Side-chain substitutions in a minibinder against a MarR family regulator

The target is a MarR family EPS-associated transcriptional regulator from Pseudomonadota.

Target sequence: MLDETTRYRLLKLLESHPELSQRQLALALGISLGKVNYCLAALIEKGLLKANNFRNSHNKIAYMYLLTPAGVEEKARVTIGYLRWKMQEYETLQAEIEELRREAALLDHEVSA

Starting binder sequence: SEKIKRLKKQVNELIDIALEALENGTFEFAQLDELVEVLEELEREMHEDLRRGLDEIFGEGFSENQ

Predicted structure:
Amino acid sequence: MLDETTRYRLLKLLESHPELSQRQLALALGISLGKVNYCLAALIEKGLLKANNFRNSHNKIAYMYLLTPAGVEEKARVTIGYLRWKMQEYETLQAEIEELRREAALLDHEVSA
Amino acid sequence: SEKIKRLKKQVNELIDIALEALENGTFEFAQLDELVEVLEELEREMHEDLRRGLDEIFGEGFSENQ
């Protein structure tokens, strides 16, 4: 299963760049081609995504991955989850920076003494 | 920061509106675009705020490694 960041990025890429190949998706997401294939197949099986074929100007088969209405709703839910996760991550990191700031202030006091 | 506090409030309001729309079956693509825009602005502001905090503690050379 993909983590929240990767799930968010996958659904965002599919909506904004439906023409990307599975290999291009794997490179963009930093995950294996096999994992991309598995996730796209699962989305298609759940009715969240459709794969449409068409012939390009070179008479070769090209693919588009299009979100269904249920897929758009799922993207909204994943986006909300990602937002909540990012806000929590910020709070955690800000607290760590405050701890470091306090430690730096103590070191300045000891040196100045 | 004050901007991050305002953006977090805006994000929470948009989330509440979106969840209600999803539950009621009235969710629209424009609502998703708005969520993504605010998400990206909030991410940028949070990242910049953390970078400035680290620079304050360790000096400006630290943040250049991102």

All structures described here are computed models of the binder with its target, and the outcomes drawn from them are predictions rather than measurements.

The starting design serves as the first template, meaning the best design so far. The first variant changes leucine 19 to isoleucine in binder helix 1, and glutamate 40 to arginine and glutamate 56 to leucine in helix 2. Leu19 rests against target Ile80, while Glu40 and Glu56 form salt bridges with target Lys12 and Arg101, respectively. The variant is a far poorer predicted binder and cannot be placed reliably on the target. Losing both charge pairs is a plausible cause, although the substitutions are not tested separately.

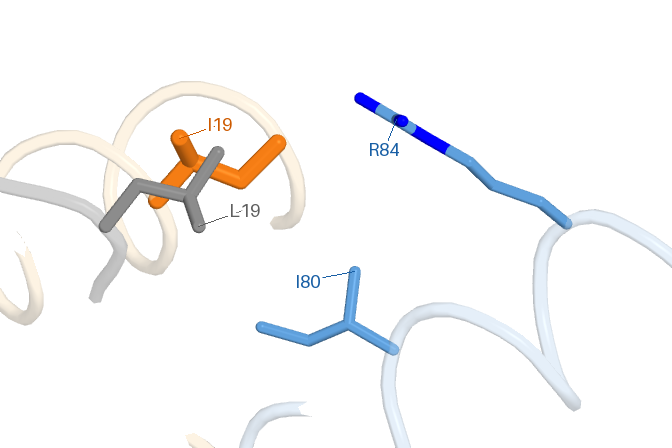
Leucine 19 to isoleucine, with the old side chain in gray, the new one in orange, and target Ile80 and Arg84 in blue. Only one of the repeated predictions is pictured each time, with dashes for its possible hydrogen bonds; the text counts only contacts that most of the models share.

Leucine 42 to tyrosine alters a helix 2 residue that lies against target Met87. This variant is inferior by the score, and its position on the target is uncertain. The larger, more rigid ring may be hard to accommodate among the neighbouring side chains of this particular template.

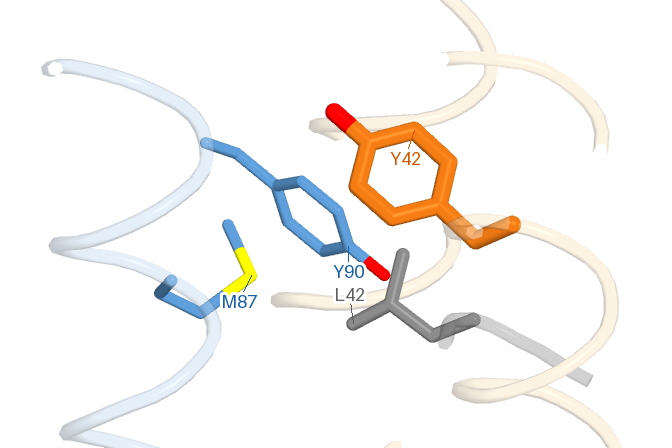
Leucine 42 to tyrosine, beside target Met87 and Tyr90.

Near the start of helix 2, leucine 32 to isoleucine reshapes a side chain that meets target Lys75, Ala76 and Thr79. The result is a poorer predicted binder with no dependable model of the complex. Since the two residues have the same size, branching next to the backbone probably suits the site or the helix less well.

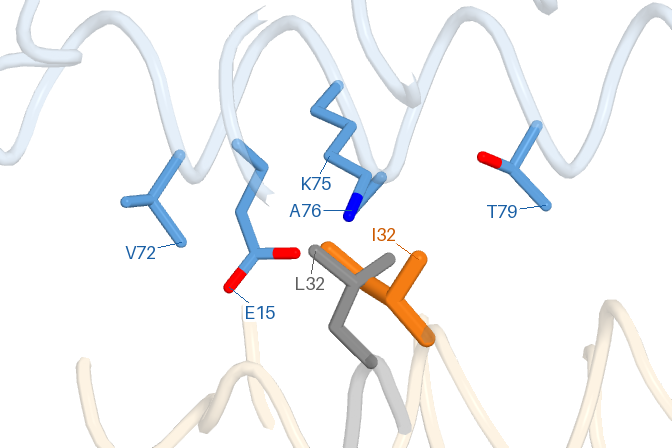
Leucine 32 to isoleucine, with target Lys75, Ala76 and Thr79.

In helix 1, isoleucine 15 to tryptophan replaces a residue nestled among target Ile80, Leu83 and Arg84. By the score, the variant is inferior to the template. No reliable arrangement emerges, and the indole may simply be too bulky for this space between the helices.

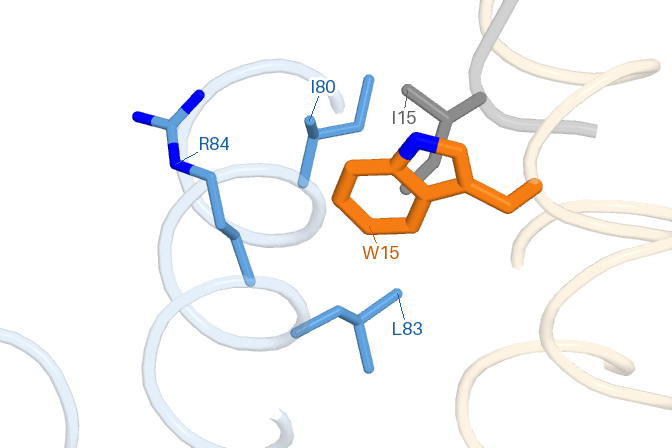
Isoleucine 15 to tryptophan, facing target Ile80, Leu83 and Arg84.

Further along helix 2, leucine 50 to phenylalanine changes a side chain surrounded by target Tyr90, Leu93, Gln94 and Ile97. This makes a poorer predicted binder, whose contacts cannot be assigned with confidence. Both residues are hydrophobic, which suggests that the site also selects for shape.

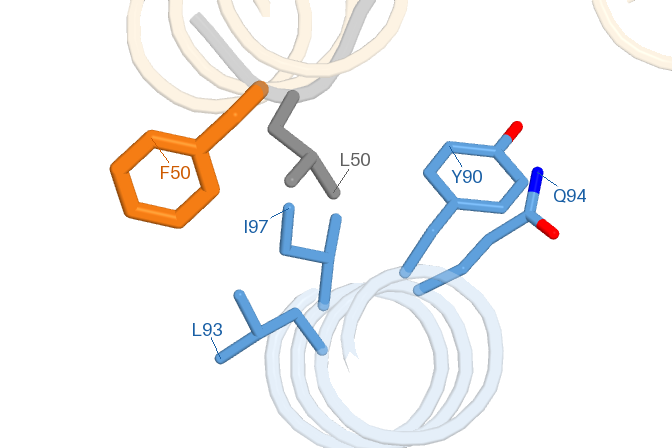
Leucine 50 to phenylalanine, overlaid on the template complex, with target Tyr90, Leu93, Gln94 and Ile97.

The adjacent substitution, aspartate 49 to methionine, concerns a binder residue that hydrogen-bonds to target Tyr90. The variant is inferior by the score and has no well-defined placement. Methionine is a poor stand-in for a carboxylate as a hydrogen-bond acceptor, so loss of the polar contact is a likely reason.

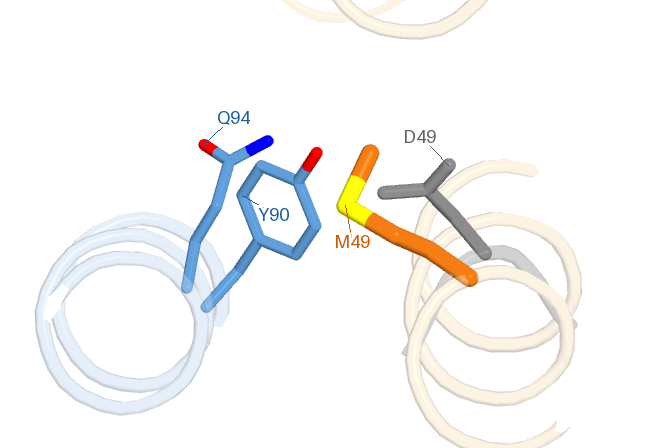
Aspartate 49 to methionine, overlaid on the template complex, near target Tyr90 and Gln94.

Leucine 42 to methionine, still on the starting design, returns to the binder position that touches target Met87. The variant is a better predicted binder and becomes the template. Met42 reaches target Leu83 as well as Met87, while binder Leu35 gains contact with target Ile80 and binder Met46 with target Met87. A flexible, unbranched chain plausibly lets helix 2 settle more fully against this hydrophobic surface.

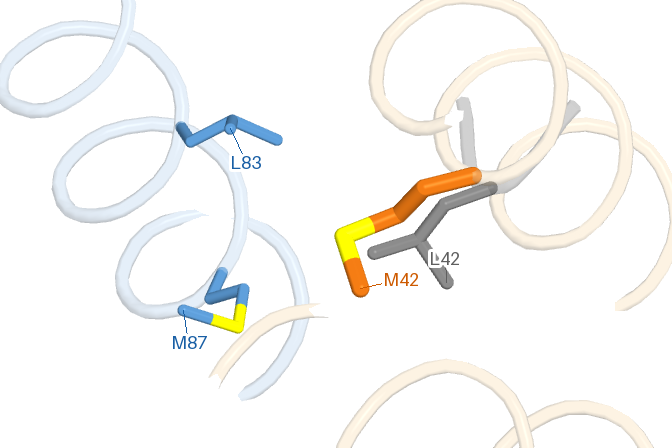
Leucine 42 to methionine, with target Leu83 and Met87.

The next variant combines glutamate 28 to threonine in the binder's loop with glutamate 48 to arginine and leucine 50 to asparagine in helix 2. Neither glutamate has a lasting target contact, whereas Leu50 occupies the site between target Tyr90 and Ile97. The combination is far inferior by the score and yields no trustworthy complex. A short polar amide in that largely hydrophobic site is the most likely cause, though the other substitutions may contribute.

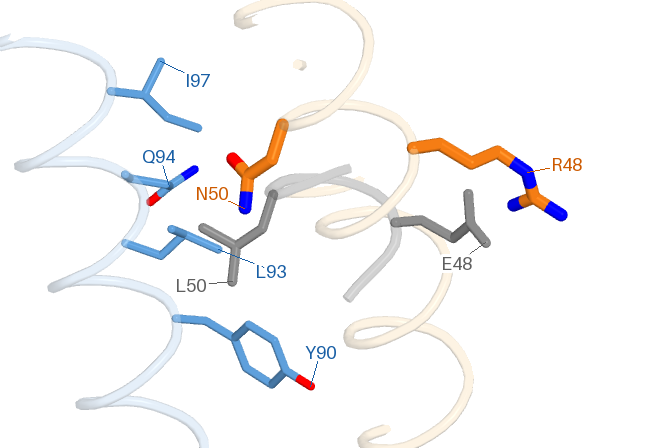
Leucine 50 to asparagine and glutamate 48 to arginine, with target Tyr90, Leu93, Gln94 and Ile97.

Leucine 22 to lysine, late in helix 1, is made together with aspartate 49 to isoleucine and leucine 50 to methionine. Leu22 touches target Glu73, Ala76 and Arg77, Asp49 hydrogen-bonds to and lies against target Tyr90, and Leu50 sits between target Tyr90 and Ile97. A much poorer predicted binder results, with no reliable placement. The variant puts a positive charge near target Arg77, gives up a hydrogen bond and reshapes a packing residue, and any of these could matter.

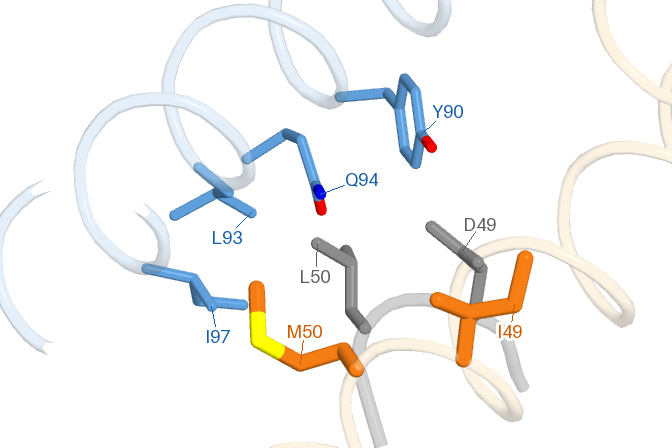
Leucine 50 to methionine and aspartate 49 to isoleucine, overlaid on the template complex, with target Tyr90, Leu93, Gln94 and Ile97.

Alanine 18 to isoleucine in helix 1 accompanies leucine 39 to phenylalanine and methionine 42 to tyrosine in helix 2. Ala18 only grazes target Ile80, Leu39 meets target Tyr8, Tyr82 and Leu83, and Met42 lies on target Leu83 and Met87. This variant is superior by the score, and all three substitutions pass into the template.

Ile18 now packs against target Ile80, Phe39 spans target Leu83, Lys86 and Met87, and Tyr42 touches target Met87. Elsewhere, binder Leu32 and Leu35 gain contact with target Thr79 and Leu83, respectively, and binder Glu43 forms a hydrogen bond to target Tyr90. In exchange, binder Ile4, Val11 and Leu22 lose their respective contacts with target Tyr90, Leu83 and Ala76. Because Tyr42 alone is unfavorable in the starting design, its partners here may either make room for it or outweigh its cost.

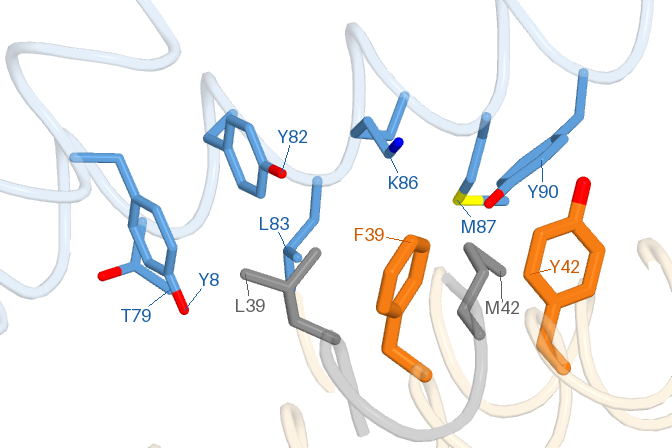
Leucine 39 to phenylalanine and methionine 42 to tyrosine, with target Tyr82, Leu83, Lys86, Met87 and Tyr90.

On this template, isoleucine 18 to tryptophan is joined by phenylalanine 29 to lysine and leucine 50 to methionine. Ile18 contacts target Ile80, Phe29 at the start of helix 2 covers target Glu15 and Val72, and Leu50 meets target Tyr90, Leu93, Gln94 and Ile97. The variant is a poorer predicted binder. Trp18 adds a contact with target Ala76, but Lys29 leaves target Val72 and scarcely reaches Glu15, and Met50 loses target Gln94. The lost packing may outweigh whatever the tryptophan adds.

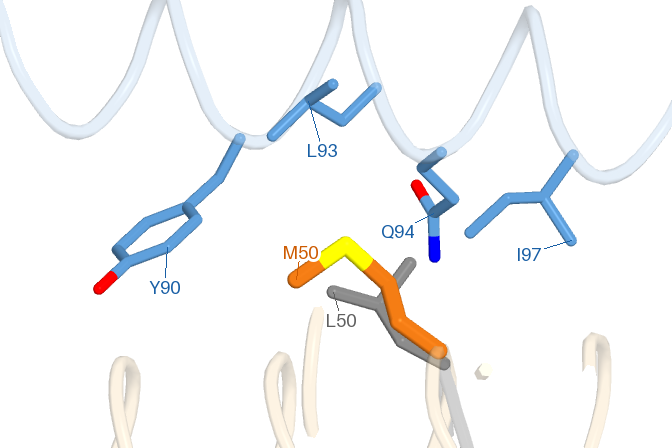
Leucine 50 to methionine, among target Tyr90, Leu93, Gln94 and Ile97.

Glutamate 48 to lysine reverses the charge of a helix 2 residue with no persistent target contact. The score is essentially unchanged, and the template is retained. Although binder Leu22 regains target Ala76, Lys48 itself remains unengaged, which probably explains why the reversal matters little.

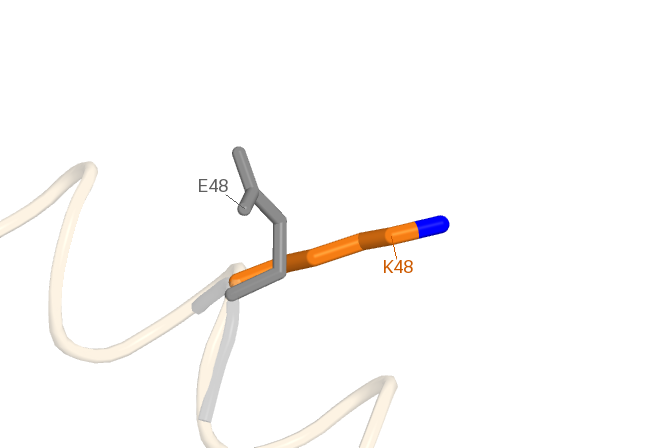
Glutamate 48 to lysine, with no target residue close enough to be drawn.

Glycine 53 to serine adds a small side chain where helix 2 brushes target Ile97 and Arg101. The variant is a comparable predicted binder and is not carried forward. Ser53 hydrogen-bonds to target Arg101, but binder Asp49 loses the hydrogen bond it makes to target Gln94 in this template, so the gain and loss may cancel.

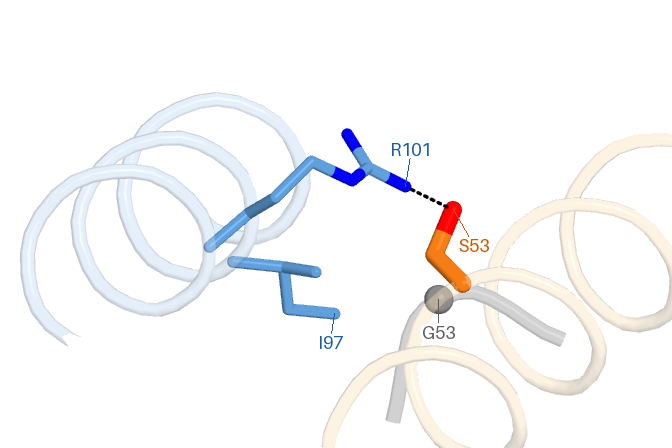
Glycine 53 to serine, beside target Ile97 and Arg101.

Another variant changes glutamate 23 to leucine, tyrosine 42 to arginine and aspartate 49 to arginine. Glu23 in helix 1 makes marginal contact with target Arg77, Tyr42 rests on target Met87, and Asp49 hydrogen-bonds to target Gln94. By the score it is far inferior, and the model leaves its placement unresolved. A charge beside the hydrophobic Met87 and the loss of the aspartate's hydrogen bond are both plausible causes.

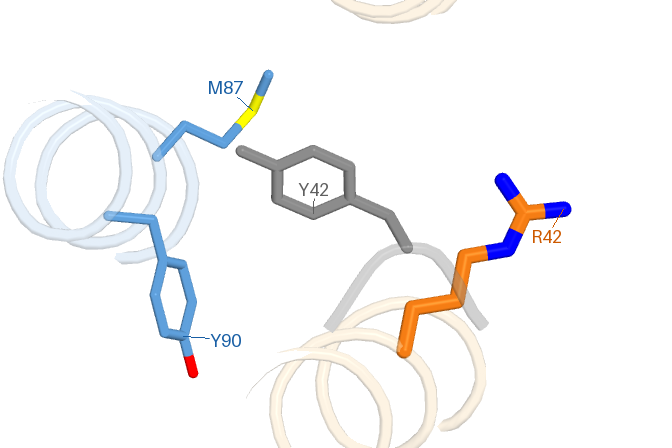
Tyrosine 42 to arginine, overlaid on the template complex, with target Met87 and Tyr90.

Glutamate 37 to lysine affects a helix 2 position that does not consistently touch the target. Variant and template are about level by the score, so the glutamate stays. The lysine likewise finds no stable partner on the target, as expected of a position outside the interface.

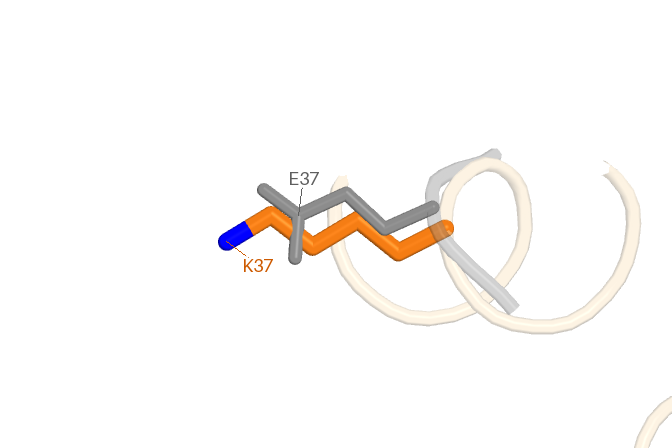
Glutamate 37 to lysine, with no target residue within drawing distance.

Isoleucine 15 to tyrosine, isoleucine 18 to tyrosine and phenylalanine 29 to tyrosine are made together. Both isoleucines contact target Ile80, Ile15 also meets target Arg84, and Phe29 lies on target Glu15 and Val72. The outcome is a far poorer predicted binder. Tyr15 and Tyr18 keep the same partners, but Tyr29 retains only Val72, and binder Leu19 and Leu22 lose target Ile80 and Glu73, respectively. The two large rings on helix 1 may hold its later turns away from the target.

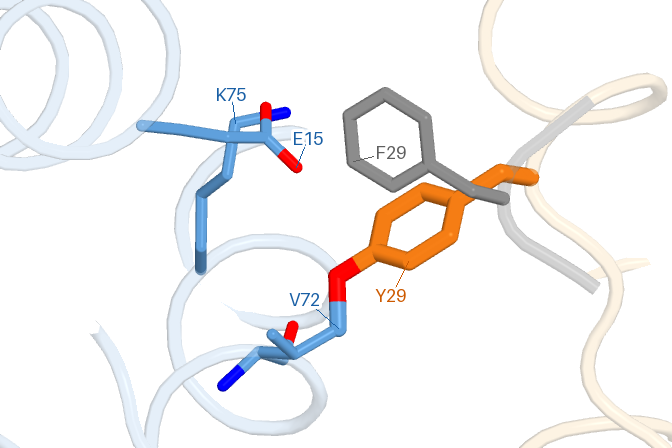
Phenylalanine 29 to tyrosine, near target Glu15, Val72 and Lys75.

Aspartate 16 to glutamate in helix 1 is combined with leucine 35 to glutamine and phenylalanine 39 to leucine in helix 2. Asp16 hardly reaches target Arg84, Leu35 touches target Leu83, and Phe39 covers target Leu83, Lys86 and Met87. This set is greatly inferior by the score, and no dependable complex is obtained. A polar residue at 35 and a smaller one at 39 probably erode the hydrophobic cover over target Leu83.

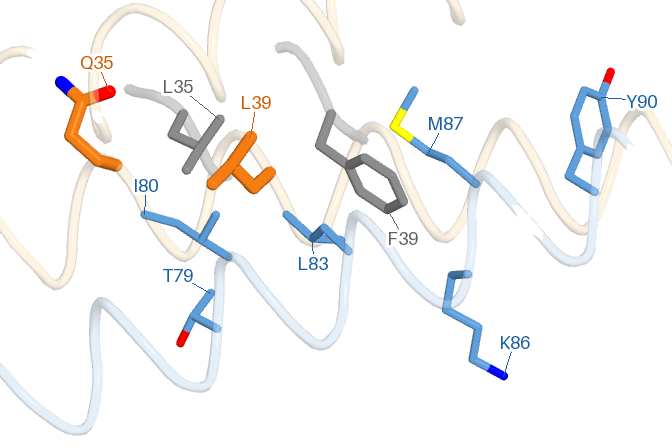
Phenylalanine 39 to leucine and leucine 35 to glutamine, with target Ile80, Leu83, Lys86 and Met87.

Lysine 8 to glycine and leucine 14 to lysine, both in helix 1, come with phenylalanine 29 to arginine. Lys8 lies against target Met87 and forms a salt bridge with target Glu91, Leu14 has no regular target partner, and Phe29 contacts target Glu15 and Val72. The variant is a better predicted binder and replaces the template. Arg29 forms a salt bridge with target Glu15, despite the like charge of target Lys75 nearby, while Gly8 only skims target Met87 and Lys14 stays out of the interface. The new bridge, which lysine at 29 does not form in the earlier variant, is an attractive explanation, but no variant isolates it.

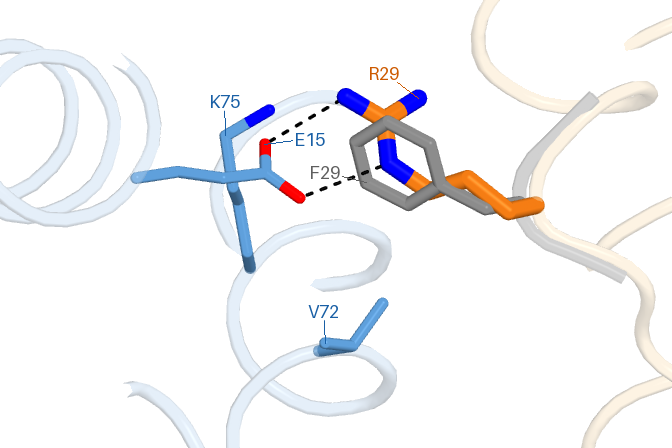
Phenylalanine 29 to arginine, with target Glu15, Val72 and Lys75.

Phenylalanine 58 to tyrosine adds a hydroxyl late in helix 2, at a residue with no sustained target contact in this template. Predicted binding is about the same, and the substitution is not kept. Tyr58 is no more engaged than the phenylalanine, so the hydroxyl presumably has little to contribute.

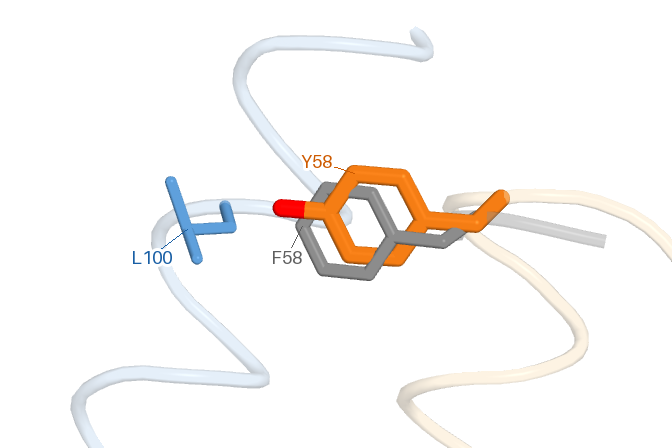
Phenylalanine 58 to tyrosine, near target Leu100.

The best design overall differs from the start in carrying Gly8, Lys14, Ile18, Arg29, Phe39 and Tyr42. It is far superior to the starting design by the score, and its interface is modelled with confidence.

Final binder sequence: SEKIKRLGKQVNEKIDIILEALENGTFERAQLDELVEVFEEYEREMHEDLRRGLDEIFGEGFSENQ

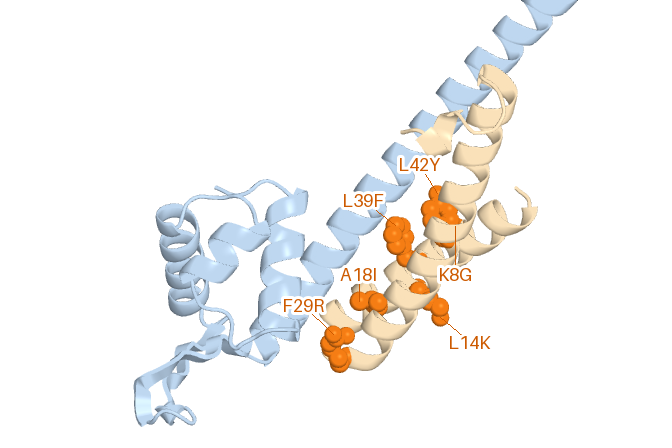
The whole final complex, with the target in pale blue, the binder in pale orange and the side chains that differ from the start as orange spheres.

The predictions favor a binder that lays a hydrophobic strip along the target's helical surface from Ala76 through Ile80, Leu83, Met87 and Tyr90 to Ile97 and Leu100. On binder helix 1, medium-sized aliphatic residues at 15, 18 and 19 gather around target Ile80, flanked by binder Val11 and Leu22. On helix 2, leucine is favored at 32 and 50, where even conservative single substitutions are inferior. Binder Leu35, Phe39 and Tyr42 cover the middle of the strip, although the support for the two rings comes only from their combination with Ile18. Beside Leu39, methionine is the better choice at 42. Binder Met46, Leu54 and Ile57 extend the packing toward the far end.

Polar pairs border this strip in the best model. Binder Arg29 pairs with target Glu15, binder Glu43 with target Lys86, and binder Glu56 with target Arg101. Binder Glu43 and His47 hydrogen-bond to target Tyr90, as binder Asp49 does to target Gln94.

The predictions disfavor a bulky ring at binder position 15 and the replacement of Asp49. With less certainty, since the evidence comes from combined substitutions, they also argue against large aromatics at 18, polar or charged residues at 22, 35, 42 and 50, and the joint removal of the glutamates at 40 and 56. The substitutions tried alone at 37, 48, 53 and 58 leave predicted binding about where it stands.